The target is a DUF3006 domain-containing protein, possibly a single domain of it, with this sequence: MEIKVGQYYALESTEEGSTEVNIIKILPNKPNMLDVFVCTETLYIKDGQVCDLYTNDWVKDSIQREATESEIQLFKNTREKMSDLKSYGELVSSE

The binder is a nanobody, which starts as: QVQLVESGGGLVQAGGSLRLSCAASGFTSTDYVSAWFRRAPGKEREFVAYIYSTTGRTEYTDSVKGRFTISRDHAKNTVSLQMNSLRPEDTAVYYCAKFVVGLPVSYGYWGQGTRVTVSA

This is the structural model for those sequences.
Amino acid sequence: MEIKVGQYYALESTEEGSTEVNIIKILPNKPNMLDVFVCTETLYIKDGQVCDLYTNDWVKDSIQREATESEIQLFKNTREKMSDLKSYGELVSSE
Amino acid sequence: QVQLVESGGGLVQAGGSLRLSCAASGFTSTDYVSAWFRRAPGKEREFVAYIYSTTGRTEYTDSVKGRFTISRDHAKNTVSLQMNSLRPEDTAVYYCAKFVVGLPVSYGYWGQGTRVTVSA
């Protein structure tokens, strides 16, 4: 599977009934980054609940599949929600 | 508890050879990347070589290609770096690292390093 900047992928794991899903958007490589790594923005989901959205590096071979349309939409909605919270936080702190 | 321990460093004359080893304890993953990095005096840590545990695929930084060989031994849970035709610019502390497929790179394991000094 060819990995492309700006595209969305996923990796999943299930252990003893607990499911973790990471939906990742590929970012441009950092200078001098090893070719076994990929720079990403990661949406972390545990047991169906969105837990975090943050930048992260993965071993490239951790990627299992392309993200589904619904996963991409969840990623984008979460980013938009976090952007709205940041804007609210800035208004409150300026008082 | 995972520990990585490097060995095999020392003082060697230019043109000589050294073999570094990295022994892992408490490390149970089967799908990972093992890597060597080095830090020369006054410089940032730089990549030297890596090897995939599963496929044995390797890569090297340009300055060591043809001189250094990374290898692995699954039975002994060790990774080695054979360093030939050593040059004074290879003088550095050499670090072993392991990065598990399926975990963030920030969860990587690092050894404490072994010093290599190459005299003119």

Both chains are numbered sequentially, without an antibody numbering scheme. The site on the target comprises a loop from N32 to V36, strand residues including F37, D52, Y54 and N56 to V59, and the helical residues D61 and S62. All structures and binding effects here are computed predictions, and experiments might show something different. Each round modifies the best design so far, called the parent.

Round 1 makes the change P104→Y in the binder's CDR3, where proline rests against target N56 and W58. This is predicted to be deleterious and is dropped. Tyrosine keeps both contacts and adds a hydrogen bond to target Y54, so the contacts alone do not explain the loss.

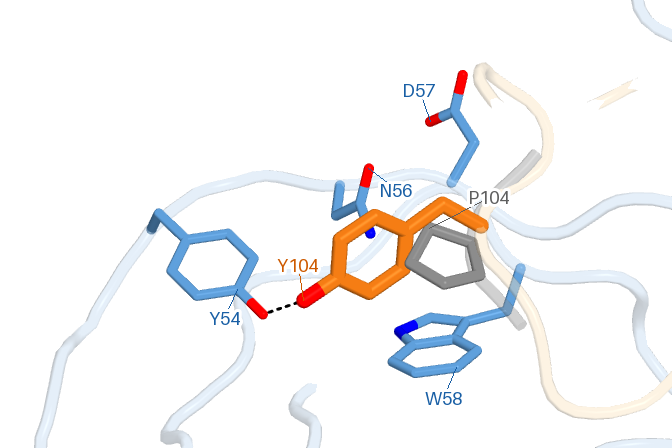
P104→Y, with the old side chain in gray, the new in orange, and target Y54, N56 and W58 in blue. Dashes in these pictures mark polar contacts in a single prediction; the text goes by what most predictions agree on, which may be fewer bonds.

In round 2, Y50→M replaces a CDR2 tyrosine that lies against target D35 and V36 and hydrogen-bonds to D35. The predicted effect is deleterious, and the parent stays. Methionine touches only V36, and losing D35 may be costly in this background.

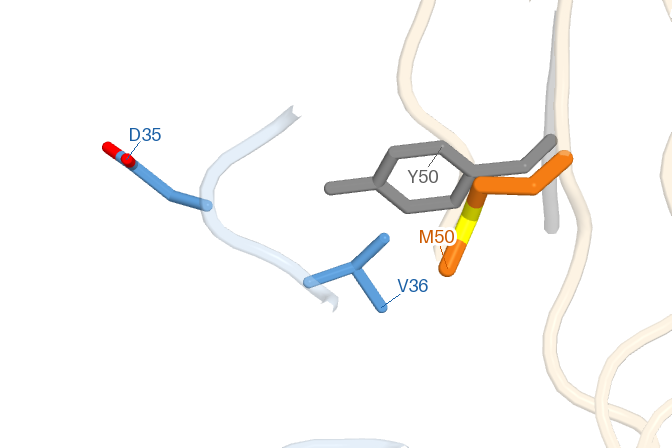
Y50→M beside target D35 and V36.

Round 3 tries V33→E in CDR1, where valine contacts target V36. The change is predicted to be strongly deleterious and is discarded. No reliable binding pose emerges, plausibly because a carboxylate suits neither a hydrophobic contact nor an acidic surface.

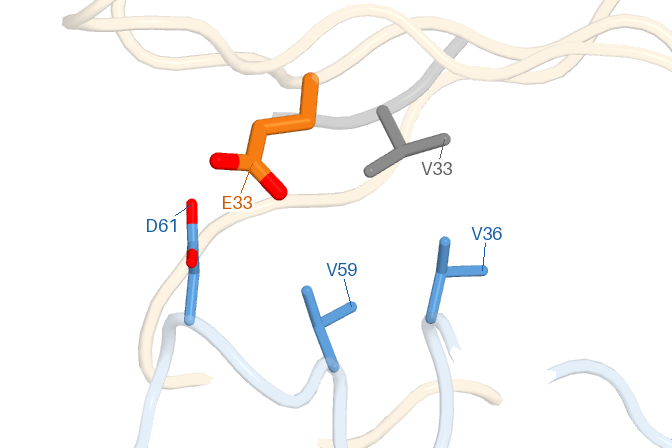
V33→E near target V36, V59 and D61.

Round 4 combines V33→I, V100→S and V101→A. Binder V33 meets target V36, while in CDR3, V100 grazes target V59 and V101 sits against V59, D61 and S62. The set is predicted to be strongly deleterious and is dropped. The binder cannot be placed confidently; reduced hydrophobic packing may contribute, but no single change can be blamed.

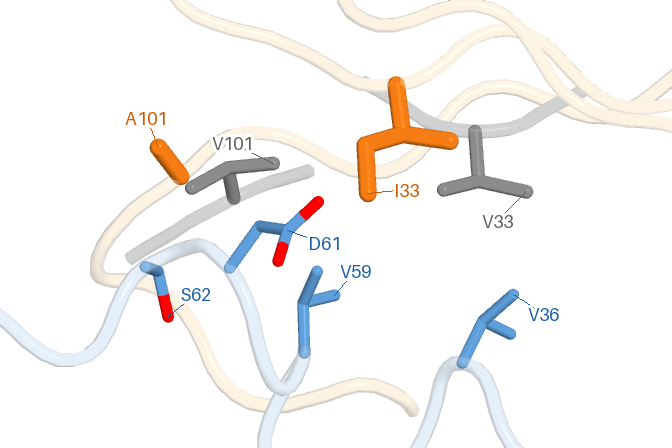
V33→I and V101→A with target V36, V59, D61 and S62.

Round 5 joins Y50→A, at the contact with target D35 and V36, to L103→N and V105→I in CDR3. L103 brushes target W58, V59 and S62; V105 contacts target F37, D57 and W58 and shares a backbone hydrogen bond with D57. Together they are predicted to be neutral, so the parent stays. A50 and N103 make only glancing contacts, and I105 preserves those of valine. Binder Y52 loses its hydrogen bond to target D61, but new packing by binder V33 and F47 may compensate.

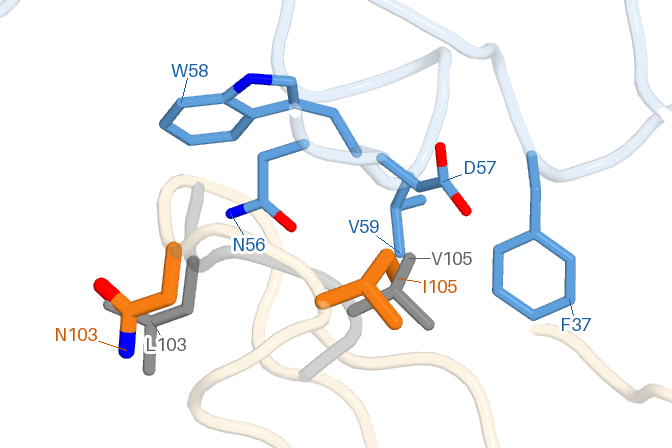
V105→I and L103→N with target F37, D57 and W58.

Round 6 makes V105→N alone, at the same contact with target F37, D57 and W58. This is predicted to be beneficial and gives a new parent. Asparagine retains the packing and the backbone bond. Elsewhere, binder V33, F47 and E59 gain contacts with target V59, F37 and L34 respectively, while Y50 loses its hydrogen bond. The benefit may come from this resettling of the interface.

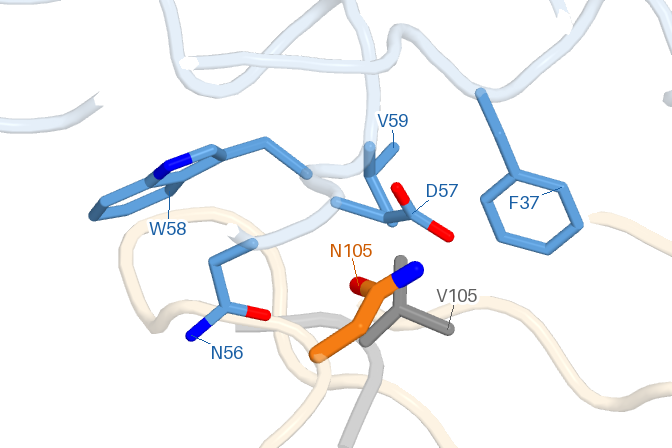
V105→N among target F37, D57 and W58.

In round 7, G102→Y replaces a CDR3 glycine whose backbone hydrogen-bonds to target S62. Predicted to be strongly deleterious, it is set aside. The model finds no dependable pose, suggesting that this spot lacks room for a ring or needs glycine's backbone freedom.

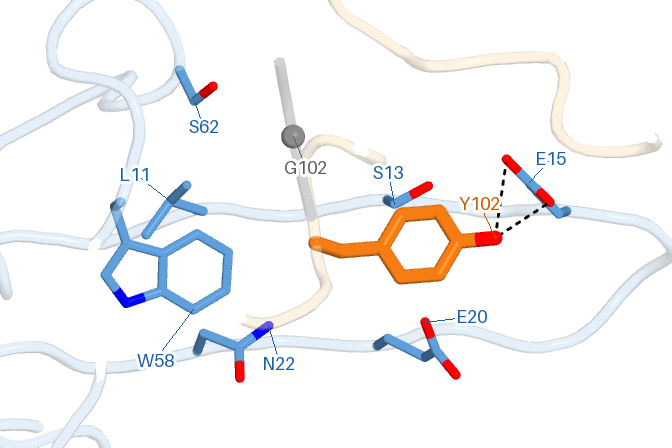
G102→Y near target L11, W58 and S62.

Round 8 introduces Y50→F, V101→L and N105→L. In the parent, Y50 touches target L34 and V36, V101 touches V59, D61 and S62, and N105 touches F37, D57 and W58. The combination is predicted to be strongly deleterious and is dropped. L105 adds target V59, but F50 loses L34, L101 loses S62, and binder S106 loses its backbone bond to target N56. These scattered losses probably outweigh the gain.

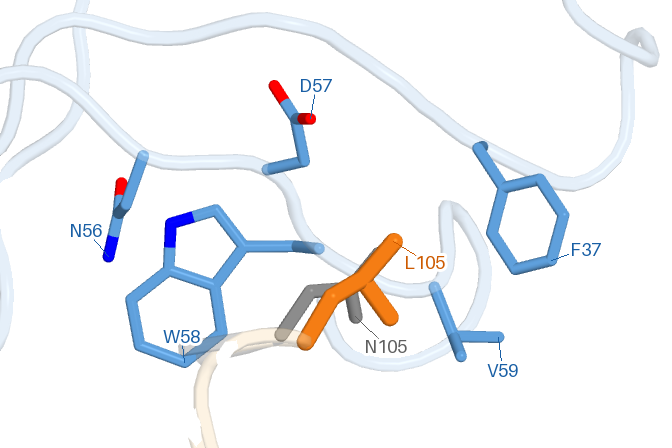
N105→L with target F37, D57, W58 and V59.

Round 9 tests V33→I, L103→G and S106→R. V33 now contacts target V59, L103 skims W58 and S62, and S106 in CDR3 hydrogen-bonds to N56. The predicted effect is strongly deleterious, leaving the parent in place. Without a trustworthy pose the cause is unclear, although V33→I is shared with round 4.

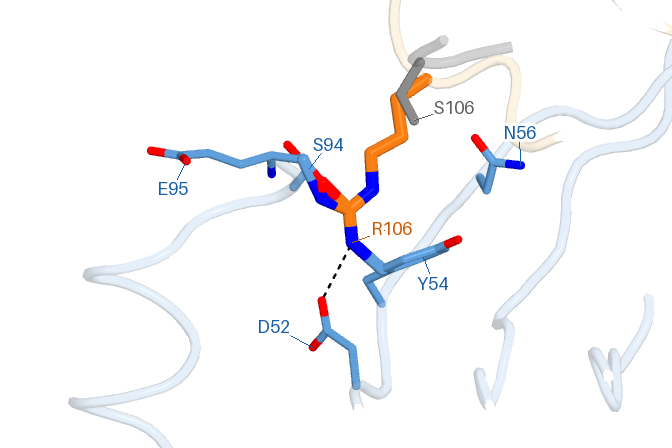
S106→R near target D52, Y54 and N56.

Round 10 makes Y52→K in CDR2, where tyrosine contacts target V36, V59 and D61 and hydrogen-bonds to D61. The change is predicted to be beneficial and is carried forward. Lysine keeps V36 and forms a salt bridge with D61, while target D35 gains a salt bridge from binder R57 and regains its bond to Y50. Better charge complementarity with this acidic patch is the likely reason.

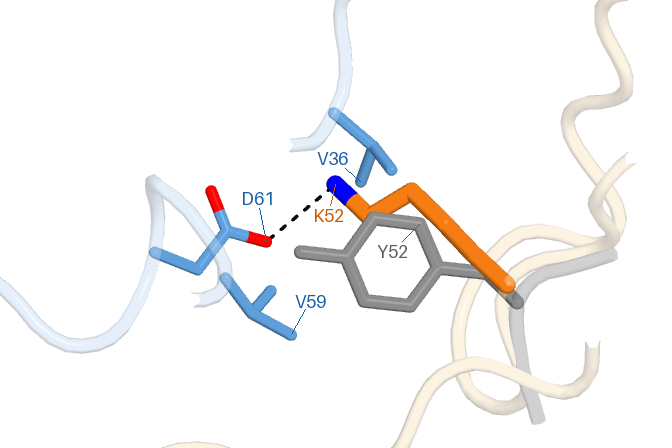
Y52→K with target V36, V59 and D61.

Round 11 combines two reversions, K52→Y and N105→V, with Y107→D in CDR3. K52 pairs with target D61, N105 now also hydrogen-bonds to the backbone of target V59, and Y107 has no stable contact. This is predicted to be strongly deleterious, so K52 and N105 remain. The variant loses both salt bridges and the V59 bond. Undoing earlier gains probably matters, and the share due to D107 is unknown.

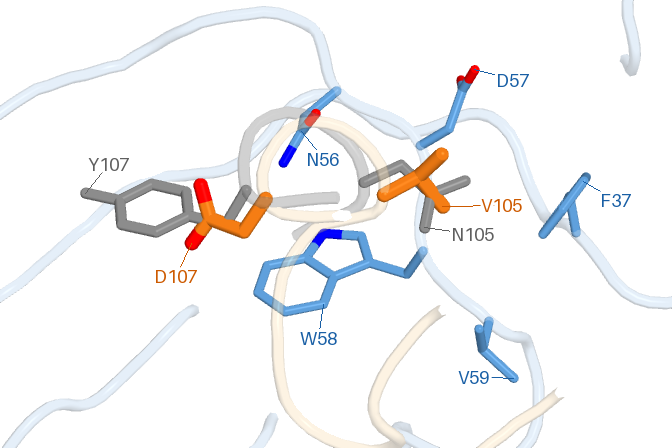
N105→V and Y107→D with target F37, N56, D57 and W58.

In round 12, F99→W enlarges a CDR3 ring that lies against target F37. It is predicted to be deleterious and is not kept. Tryptophan still meets F37, but binder F47 loses target M33 and F37, and Y50 loses L34, as though the larger ring pushes its neighbors off the target.

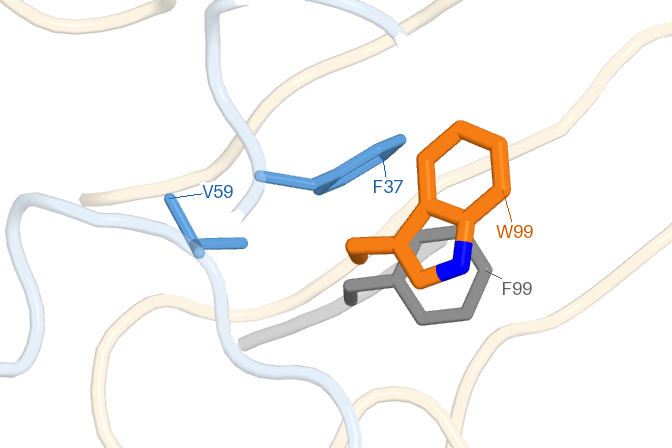
F99→W beside target F37 and V59.

Round 13 applies V33→L, V101→I and P104→D. V33 contacts target V36, F37 and V59, V101 contacts V59, D61 and S62, and P104 rests on W58. The set is predicted to be strongly deleterious and is discarded. No convincing complex results; crowding and added negative charge are both possible causes.

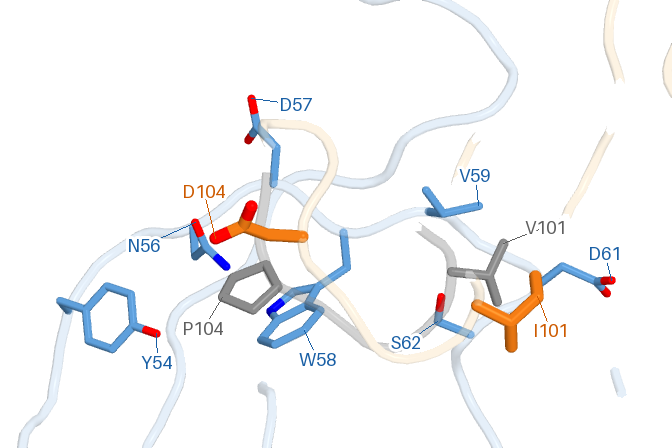
P104→D and V101→I with target W58, V59, D61 and S62.

Round 14 makes P104→K alone, at the contact with target W58. The predicted effect is strongly deleterious, and proline stays. Lysine reaches target Y54 as well as W58, but the pose shifts. The binder's own F37 gains target L34, while V33 loses target V59 and F47 loses target M33 and F37. Proline's rigidity may help position the whole binder.

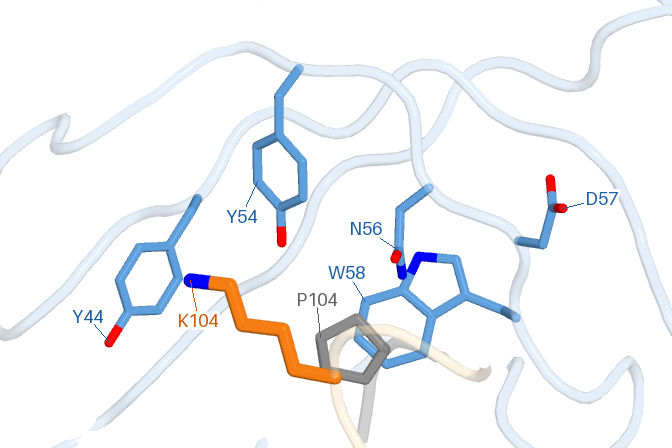
P104→K near target Y54, N56 and W58.

Round 15 tries P104→V, giving the same contact with target W58 a small hydrophobic side chain. This too is predicted to be strongly deleterious and is dropped. Its pose is uncertain. With aromatic, charged and aliphatic replacements all disfavored, proline's constraint on the backbone is probably what counts.

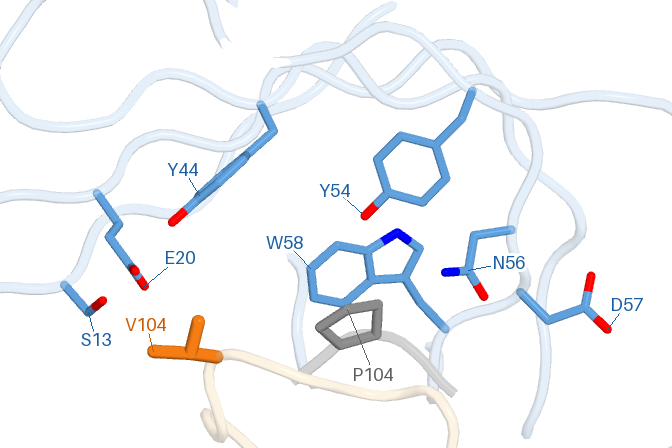
P104→V, overlaid on the parent's pose, with target Y54, N56 and W58.

Round 16 brings together D31→N, Y50→M and S106→R. D31 in CDR1 has no persistent contact, Y50 lies along target L34 to V36 and bonds to D35, and S106 bonds to target N56. The combination is predicted to be beneficial and is adopted. R106 forms a salt bridge with target D52, leans on Y54 and keeps the backbone bond to N56. M50 contacts target L34 and V36, binder E59 gains a bond to the V36 backbone, and N31 stays out of contact. Binder R57 loses its salt bridge, and N105 trades packing on target F37 for a backbone bond to N56. A more positive charge plausibly helps, but no change is isolated, and rounds 2 and 9 suggest that context matters for M50 and R106.

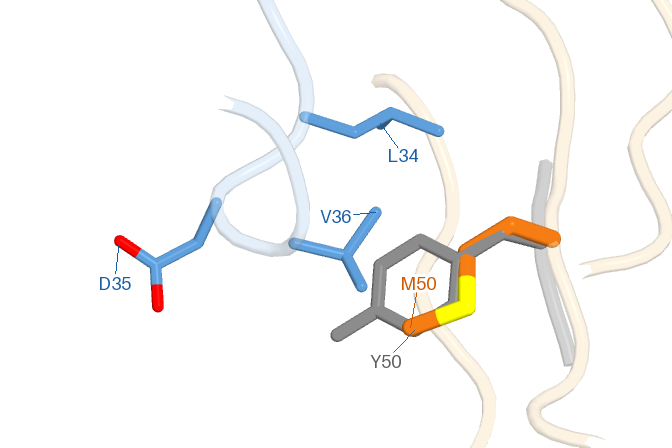
Y50→M with target L34, D35 and V36.

This design is the best overall and is predicted to be far better than the start. It carries D31→N, Y50→M, Y52→K, V105→N and S106→R: QVQLVESGGGLVQAGGSLRLSCAASGFTSTNYVSAWFRRAPGKEREFVAMIKSTTGRTEYTDSVKGRFTISRDHAKNTVSLQMNSLRPEDTAVYYCAKFVVGLPNRYGYWGQGTRVTVSA

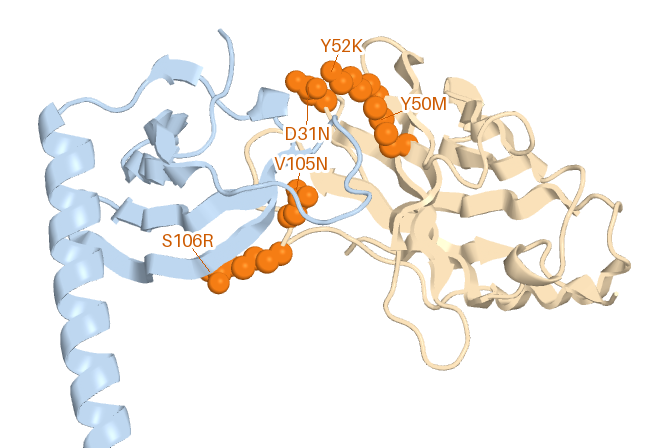
The final complex, with the target in pale blue, the binder in pale orange and the changed side chains as orange spheres.

Against this target, the predictions favor a closely fitted hydrophobic center bordered by positive charge. Binder V33, framework F47, M50, F99 and V101 cover target M33, L34, V36, F37 and V59, while K52 and R106 pair with target D61 and D52. In CDR3, the favored residues are glycine at 102, proline at 104 and asparagine at 105, whose backbone pairs with target D57. The predictions argue against an acid at binder position 33, larger rings at 99, bulk at 102 and replacing P104. Resizing V33 or V101 also looks risky, though that evidence comes only from combined changes.